Mutations in a nanobody against Marivita N-(5'-phosphoribosyl)anthranilate isomerase

The site on N-(5'-phosphoribosyl)anthranilate isomerase from Marivita posed a problem of charge and shape. Its helices and loops carried many long, positively charged side chains, interspersed with a few acidic and nonpolar ones, and a binder had to fit among groups that are costly to remove from water.

Target sequence: MTQHLMFPNSPKLNAPWRDQLFNTRAAKQGGILRRNKHSIDREIGVSLLVAEVRARGFRLYEVGDDYVIVCHRRPIRQLC

Starting nanobody (VHH) sequence: EVQLVESGGGLVQAGGSLRLSCVASGITLSNHGTAWYRQPPGNERDWVATIYKSYTDYADSVKGRFTVSRDNAKNTLYLQMNSLEPEDTATYYCWDAEKRIWGQGTLVTVSS

Predicted complex (target, then binder):
């Protein structure tokens, strides 16, 4: 089992990058995070991002070439 | 000195209920997302439920049967589990989003 755990391209291998993302002021204080999709896909993958965001009760959106994490559940209202 | 301690697990017959508790020290649970996970024997940990402020969310497999809640005065997270099925057998863990820490787990065994 354990002998086959190390895959060089596994998104889970960059756990420090994931941890830094969620240790930001925005993540801790209910702000907004924006990260380029390519960086997310390379460092952790979208599936892990979705799981982390859901477990924290945050919201996740695709916005152009970015993922946007809304680190709160306050209402979002489109004004235009 | 941050610590999460789960309790309330045990053996229960299918159809039964249990309430799990997770007592936190060294952190304040009301300020961030807190979740329950479970690890069935021989499997990976699966997300079960999250509470953040007044927002709650559940895995599809437990919706309608499990309820997550928090007592801020006791700094304690709860999981009320009703209509238990043998597939709910697992070690249940609480998880804190701020410190990314786990409790030690509490075993729930559901017999047919």

Residues were numbered sequentially along each chain. All structures and changes in binding were computed, and none was measured in the laboratory.

In the starting model, binder Trp47, Thr50, Trp95 and Ala97 gathered around the end of a target helix, Arg54 to Arg56. Target Arg54 also formed a salt bridge with binder Asp57 and a hydrogen bond with the backbone of binder Tyr58. Binder Tyr52 and Tyr55 lay against the adjoining target loops, while binder Arg100 sat in a patch of mixed charge. Each nanobody mutant was compared with the reference, meaning the best design up to that point.

(1) Tyr55→Phe/Arg100→Leu, when placed in the starting design, seemed inconsequential for predicted binding. In CDR2, Phe55 kept the tyrosine's contacts with target Gly57 and Arg73. In CDR3, Leu100 still lay against target Arg18 but gave up salt bridges to target Asp19 and Glu52, while removing a positive charge from beside target Arg18 and Arg56. Lost attraction and relieved repulsion may have offset each other, although the binder also docked differently. The starting design remained the reference.

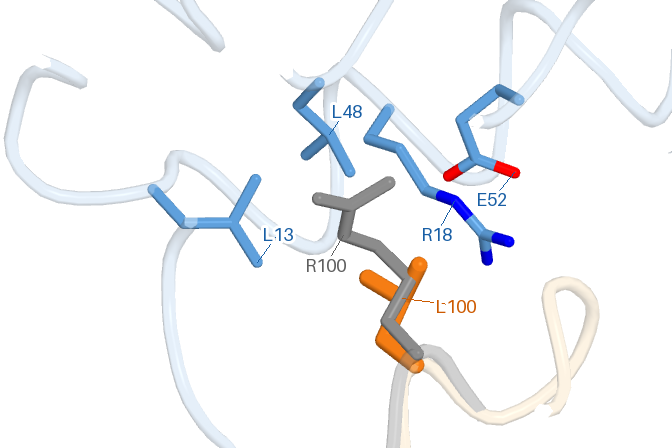
Arg100→Leu near target Leu13, Arg18, Leu48 and Glu52, with the old binder laid onto the new pose, the old side chain gray, the new one orange and target residues blue. In every panel, a dashed line is a polar contact in that particular model; the text follows the consensus of the predictions, so the two can differ.

(2) His32→Tyr appeared to enhance predicted affinity. The CDR1 histidine had made no consistent contact with the target, whereas the tyrosine just reached target Lys28. A longer aromatic side chain can rest against the hydrocarbon stem of a lysine, but so light a contact did not fully explain the gain. This mutant became the reference.

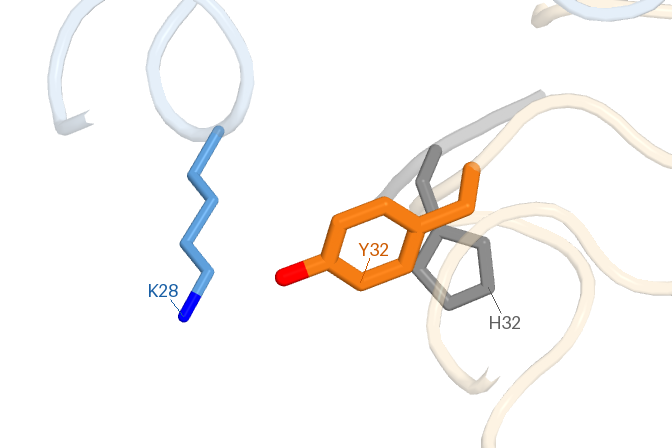
His32→Tyr, shown with target Lys28.

(3) With Tyr32→Asp in the binder, the complex was predicted to be far less stable. Despite its opposite charge, the aspartate formed no lasting contact with target Lys28, and the tyrosine's light touch was lost. The binder shifted, and its Arg100 formed a salt bridge to target Asp19 that the reference lacked, evidently without making up the loss. Tyr32 was retained.

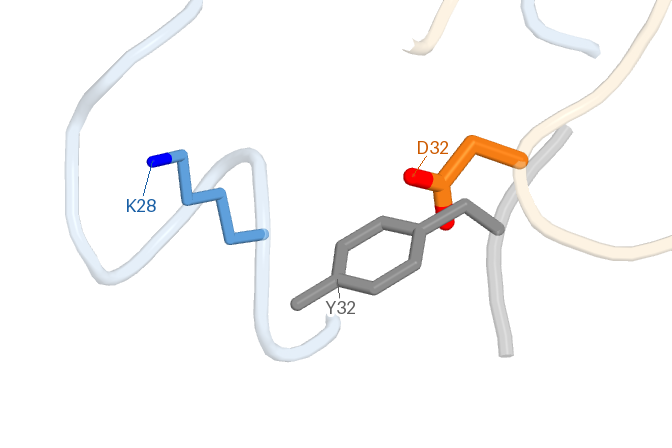
Tyr32→Asp, shown with target Lys28.

(4) With Ala35→Ser/Tyr55→Gln, computed binding came out far weaker than for the reference. Ser35 lost the alanine's slight contact with target Ala55. Gln55 lay against target Arg73 and hydrogen-bonded to it, but no longer covered target Gly57. The binder shifted and gained contacts elsewhere, while its Trp47 left target Ala55, its Thr50 lost the hydrogen bond to that residue's backbone, and its Tyr52 left target Phe58. The effects of the two mutations could not be separated, and neither was kept.

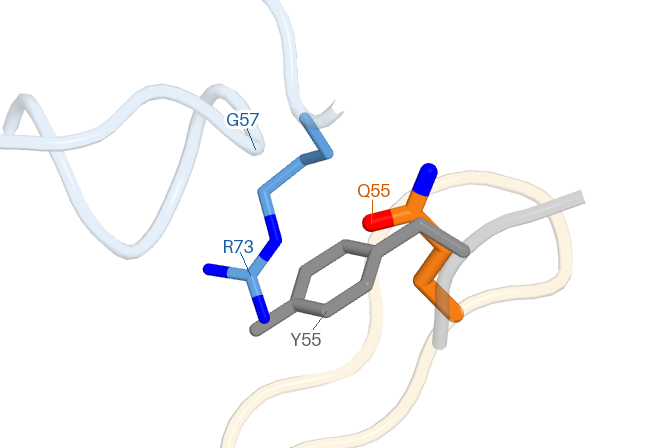
Tyr55→Gln, shown with target Gly57 and Arg73.

(5) Gly33→Pro, placed in the reference, seemed highly unfavorable to predicted binding. The CDR1 glycine had grazed target Arg56, and with proline the binder could not be placed reliably on the target. Proline adds bulk and restricts the backbone, either of which may have prevented a close approach. Gly33 was retained.

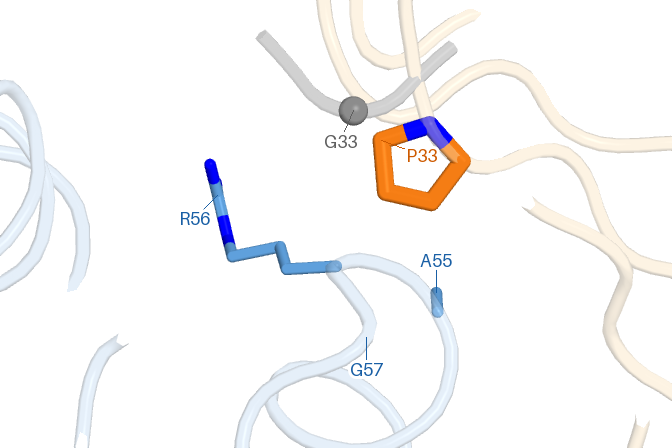
Gly33→Pro, shown with target Ala55, Arg56 and Gly57.

(6) Arg100→Pro appeared to diminish predicted affinity sharply and was discarded. In the reference, the arginine lay against target Arg18 and paired with target Glu52; the mutant gave no dependable binding geometry. Because leucine had been tolerated here in mutant 1, distortion of the CDR3 backbone was a likelier cause than loss of charge alone.

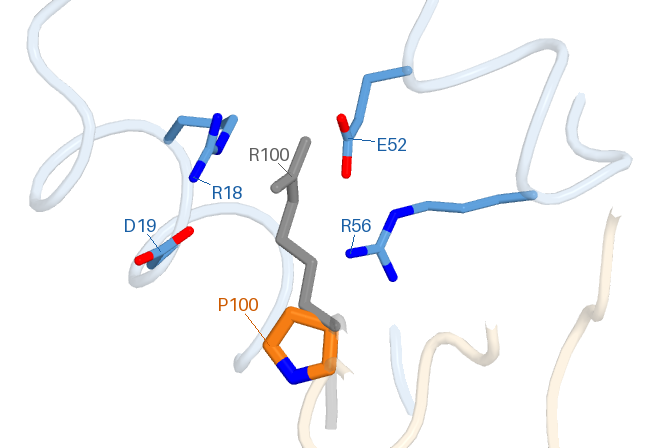
Arg100→Pro laid onto the reference pose, with target Arg18, Asp19, Glu52 and Arg56.

(7) Once the binder acquired Asp57→Gly, the complex was expected to be much less stable. The mutation removed the CDR2 carboxylate that paired with target Arg54, and the binder's position became uncertain. This suggested that the salt bridge was an anchor, although glycine may also have loosened the backbone. Asp57 stayed.

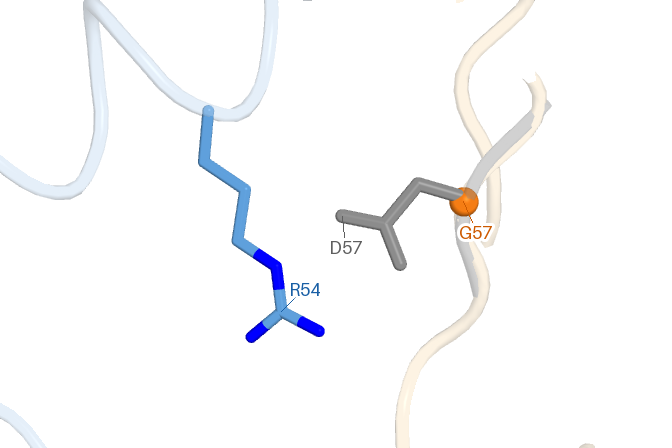
Asp57→Gly laid onto the reference pose, with target Arg54.

(8) With Gly33→Thr/Tyr55→Pro, modelled binding was far weaker than for the reference. Threonine added a branched side chain where glycine had skimmed target Arg56, and proline removed the ring that covered target Gly57 and Arg73. No well-defined complex emerged. Either mutation could have been responsible, and both were dropped.

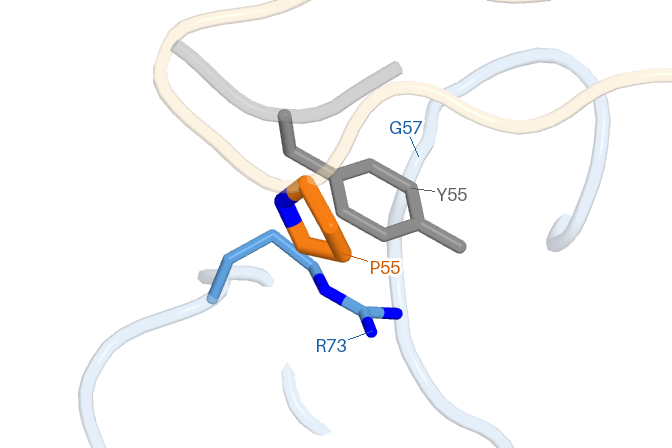
Tyr55→Pro laid onto the reference pose, with target Gly57 and Arg73.

(9) Tyr52→Gln/Ala97→Glu seemed strongly unfavorable to predicted binding. Binder Tyr52 had spanned target Gly57, Phe58, His72 and Arg73, a broad surface that glutamine would probably cover poorly. Binder Ala97 had rested against target Arg56 and bonded to it through the backbone, perhaps leaving little room for glutamate despite its complementary charge. The mutant could not be docked with confidence, so neither explanation was established, and the reference stood.

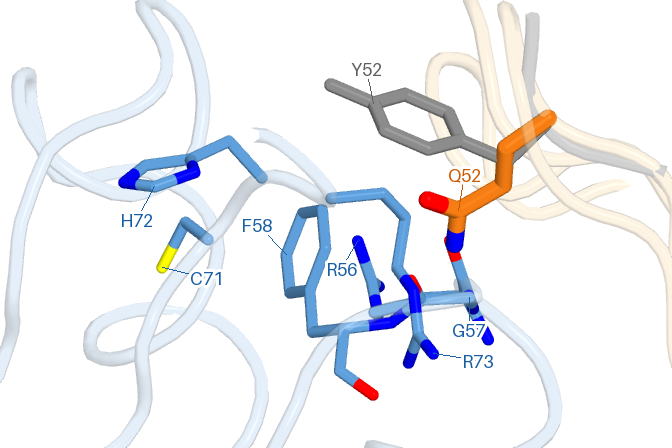
Tyr52→Gln laid onto the reference pose, with target Arg56, Gly57, Phe58, Cys71, His72 and Arg73.

(10) Ala97→Gly/Glu98→Asp appeared to enhance predicted affinity. In CDR3, Gly97 gave up the alanine's packing against target Arg56 but kept the backbone hydrogen bond. Glu98 had lacked a steady partner, whereas Asp98 engaged target Lys28 through both a salt bridge and a backbone hydrogen bond. Binder Thr50 also gained a hydrogen bond to the backbone of target Arg54. Glycine's flexibility may have helped to position the shorter acid, but neither mutation was tested alone. Both joined Tyr32 in the new reference.

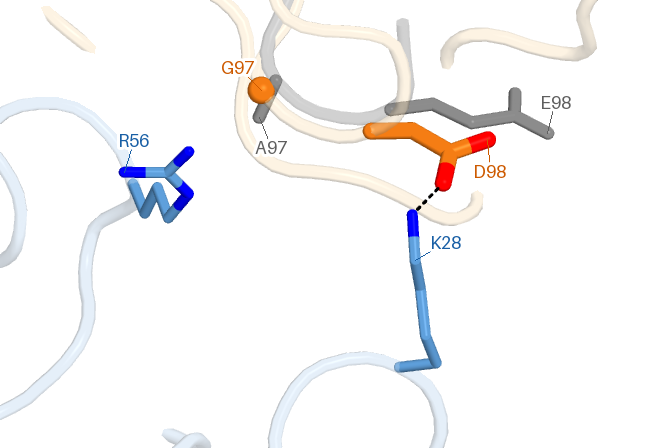
Ala97→Gly/Glu98→Asp, shown with target Lys28 and Arg56.

(11) With Tyr58→Leu in the binder, the complex was predicted to be about as stable as before. The backbone hydrogen bond from this CDR2 position to target Arg54 gave way to a glancing contact, which suggested that neither that bond nor the aromatic ring contributed much. The mutation offered no clear gain and was not carried forward.

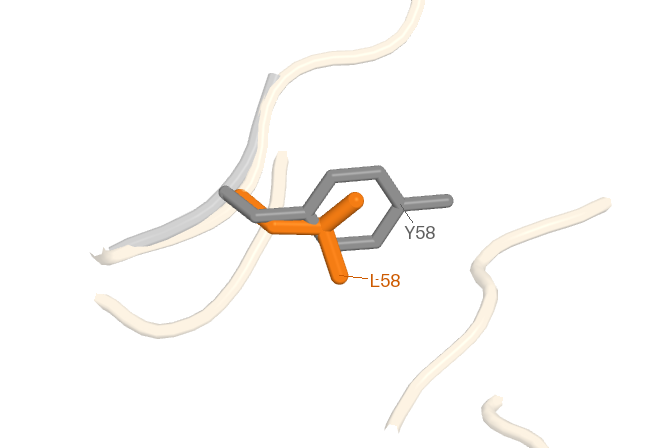
Tyr58→Leu, with no target residue close enough to be drawn.

(12) With Tyr55→Gln/Arg100→Ile, computed binding came out much weaker than for the reference. The binder docked differently, with Gln55 only brushing target Gly57 and Arg73. Ile100 lay against target Arg18 and Leu48 but could not keep the salt bridge to target Glu52. Comparison with mutant 1 pointed to loss of the ring at position 55, although isoleucine need not behave like leucine. Neither mutation was kept.

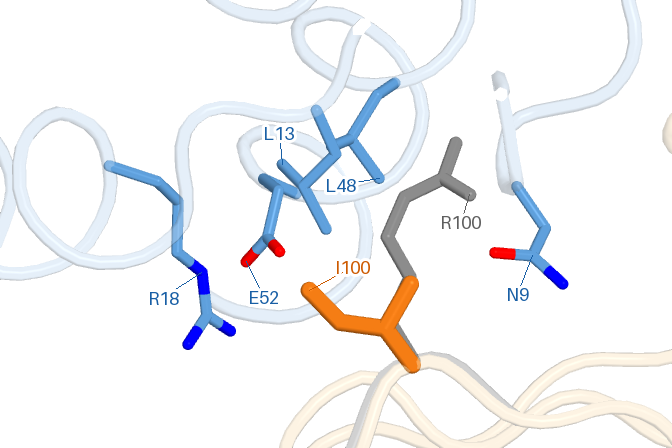
Arg100→Ile with the old binder laid onto the new pose, showing target Asn9, Leu13, Arg18, Leu48 and Glu52.

(13) Ala35→Ile, introduced into the reference, seemed very unfavorable to predicted binding. The alanine had just touched target Ala55, whereas the isoleucine met target Ala51 in a different binding arrangement. The larger, branched side chain probably did not fit the original one against the helix. Ala35 was retained.

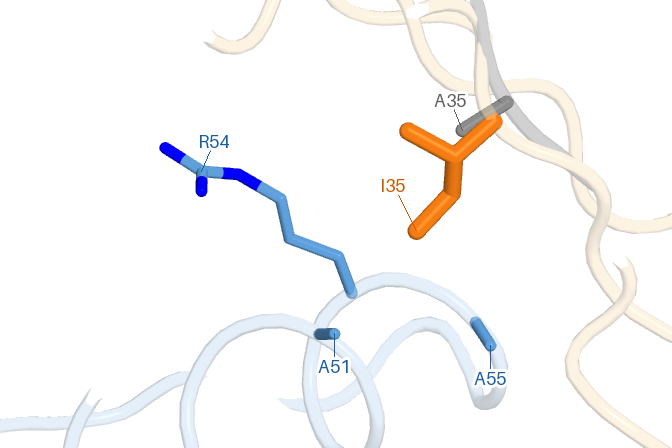
Ala35→Ile with the old binder laid onto the new pose, showing target Ala51, Arg54 and Ala55.

(14) Gly33→Val/Asp98→Leu appeared to diminish predicted affinity greatly. Valine added bulk beside target Arg56, and leucine removed the charge that paired with target Lys28. Both were plausible causes, but the mutant yielded no trustworthy complex in which to examine them. The reference was unchanged.

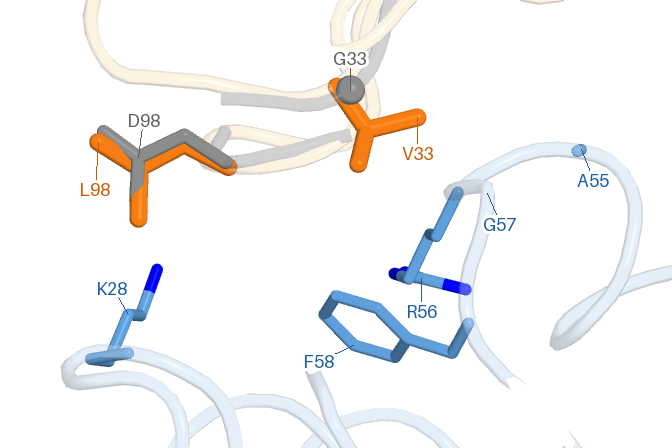
Gly33→Val/Asp98→Leu laid onto the reference pose, with target Lys28, Ala55, Arg56, Gly57 and Phe58.

(15) A binder carrying Ala35→Pro/Asp57→Asn was expected to form a far less stable complex, and its orientation on the target was unresolved. Asparagine resembles aspartate in size but cannot form the salt bridge to target Arg54, so the result agreed with the role for charge suggested by mutant 7. However, proline could also have distorted the binder strand facing target Ala55. Both mutations were discarded.

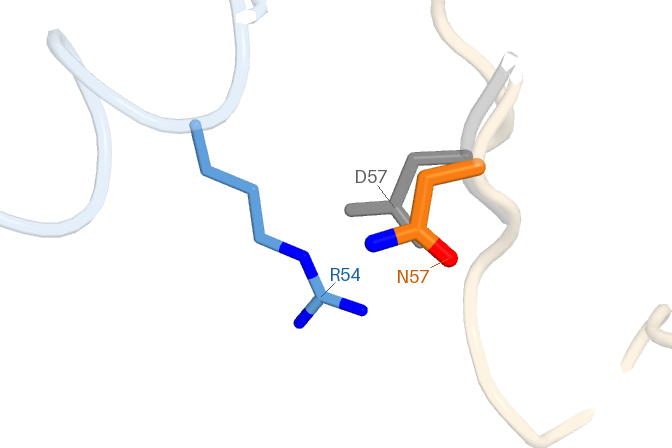
Asp57→Asn laid onto the reference pose, with target Arg54.

(16) With Gly33→Asp, modelled binding came out far weaker than for the reference. An acid beside target Arg56 might have formed a salt bridge, yet the binder found no reliable placement. Together with the other replacements of this glycine, the result suggested that space or backbone freedom mattered more here than charge. Gly33 stayed.

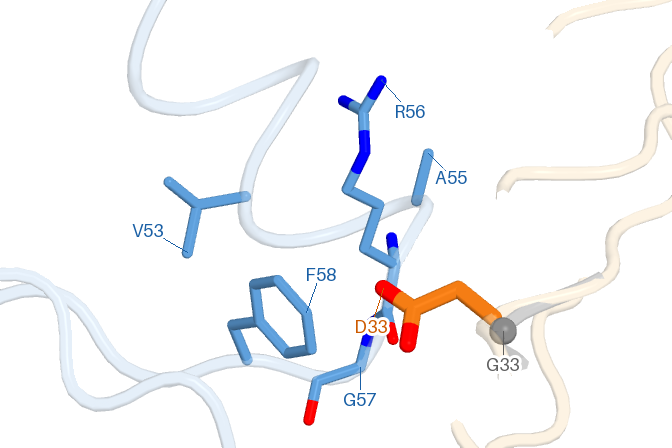
Gly33→Asp laid onto the reference pose, with target Val53, Ala55, Arg56, Gly57 and Phe58.

(17) Trp95→Phe seemed highly unfavorable to predicted binding. The CDR3 tryptophan had covered target Ala55 and Arg56, whereas the smaller ring met target Ala55 and Phe7. The binder shifted, forming new contacts with target Leu5, Phe7 and Arg59, while its Trp47 and Thr50 lost their hold on target Ala55. The full indole ring was probably needed to seat the binder on the helix end, and Trp95 was retained.

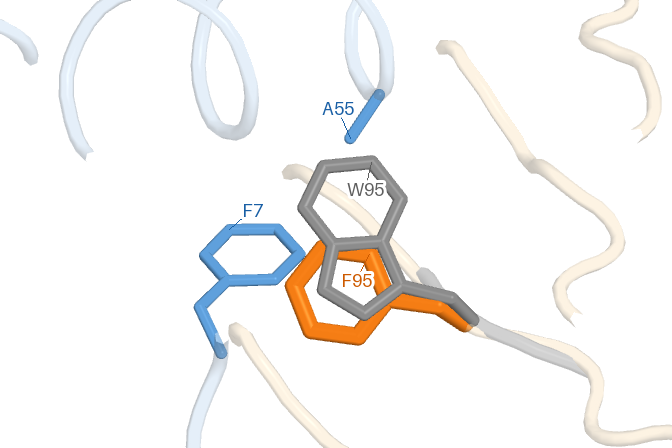
Trp95→Phe with the old binder laid onto the new pose, showing target Phe7 and Ala55.

(18) Tyr32→Glu appeared to diminish predicted affinity severely. The ring that had reached target Lys28 was gone, and no dependable complex was obtained. As with aspartate in mutant 3, an acid did not replace tyrosine, perhaps because the ring also supported the shape of the binder's loops. The contacts alone did not explain so large a loss. The mutation was not kept.

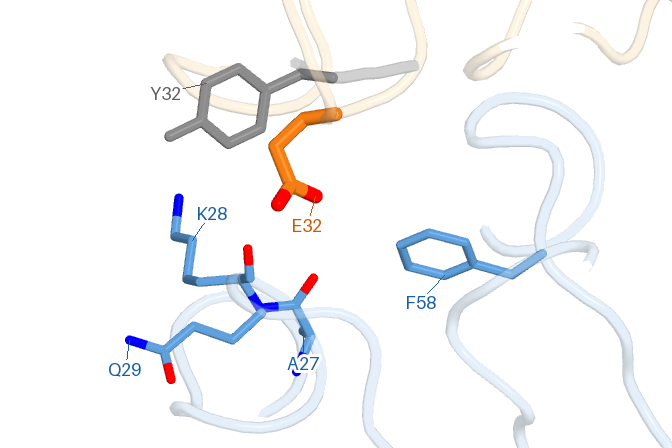
Tyr32→Glu laid onto the reference pose, with target Ala27, Lys28, Gln29 and Phe58.

The best design overall was mutant 10, which carried His32→Tyr/Ala97→Gly/Glu98→Asp. Its predicted binding was far better than that of the starting nanobody, and its interface was modelled with moderate confidence.

Final sequence: EVQLVESGGGLVQAGGSLRLSCVASGITLSNYGTAWYRQPPGNERDWVATIYKSYTDYADSVKGRFTVSRDNAKNTLYLQMNSLEPEDTATYYCWDGDKRIWGQGTLVTVSS

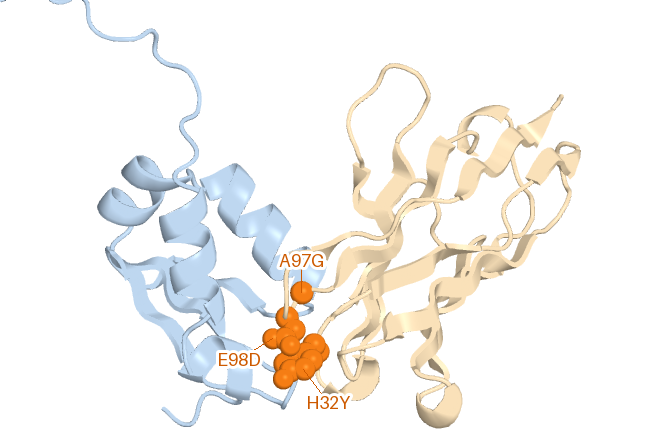
The whole final complex, with the target pale blue, the binder pale orange and the side chains that differ from the start as orange spheres.

The predictions favored a binder seated closely on the target helix end from Arg54 to Arg56. Binder Trp95 supplied packing that phenylalanine did not reproduce, alongside Trp47 and the hydrogen-bonding Thr50, neither of which was varied. Two binder acids flanked this core: Asp57 paired with target Arg54, and Asp98, introduced together with Gly97, paired with target Lys28. Tyrosine was the best residue tried at binder position 32. Aromatic rings at binder positions 52 and 55 appeared to suit the target loops around Gly57 and Arg73, although that evidence came from double mutants. Leucine was tolerated at binder position 58 and, in combination with Phe55, at position 100.

The predictions also favored keeping the binder's Gly33 and Ala35, the small residues facing the helix end. They disfavored bulk at those positions, proline in the contacting segments, and removal of either paired acid. Although the site was rich in positive charge, acids at binder positions 32 and 33 sharply weakened predicted binding, so negative charge was favored only where it formed a defined pair with a target side chain.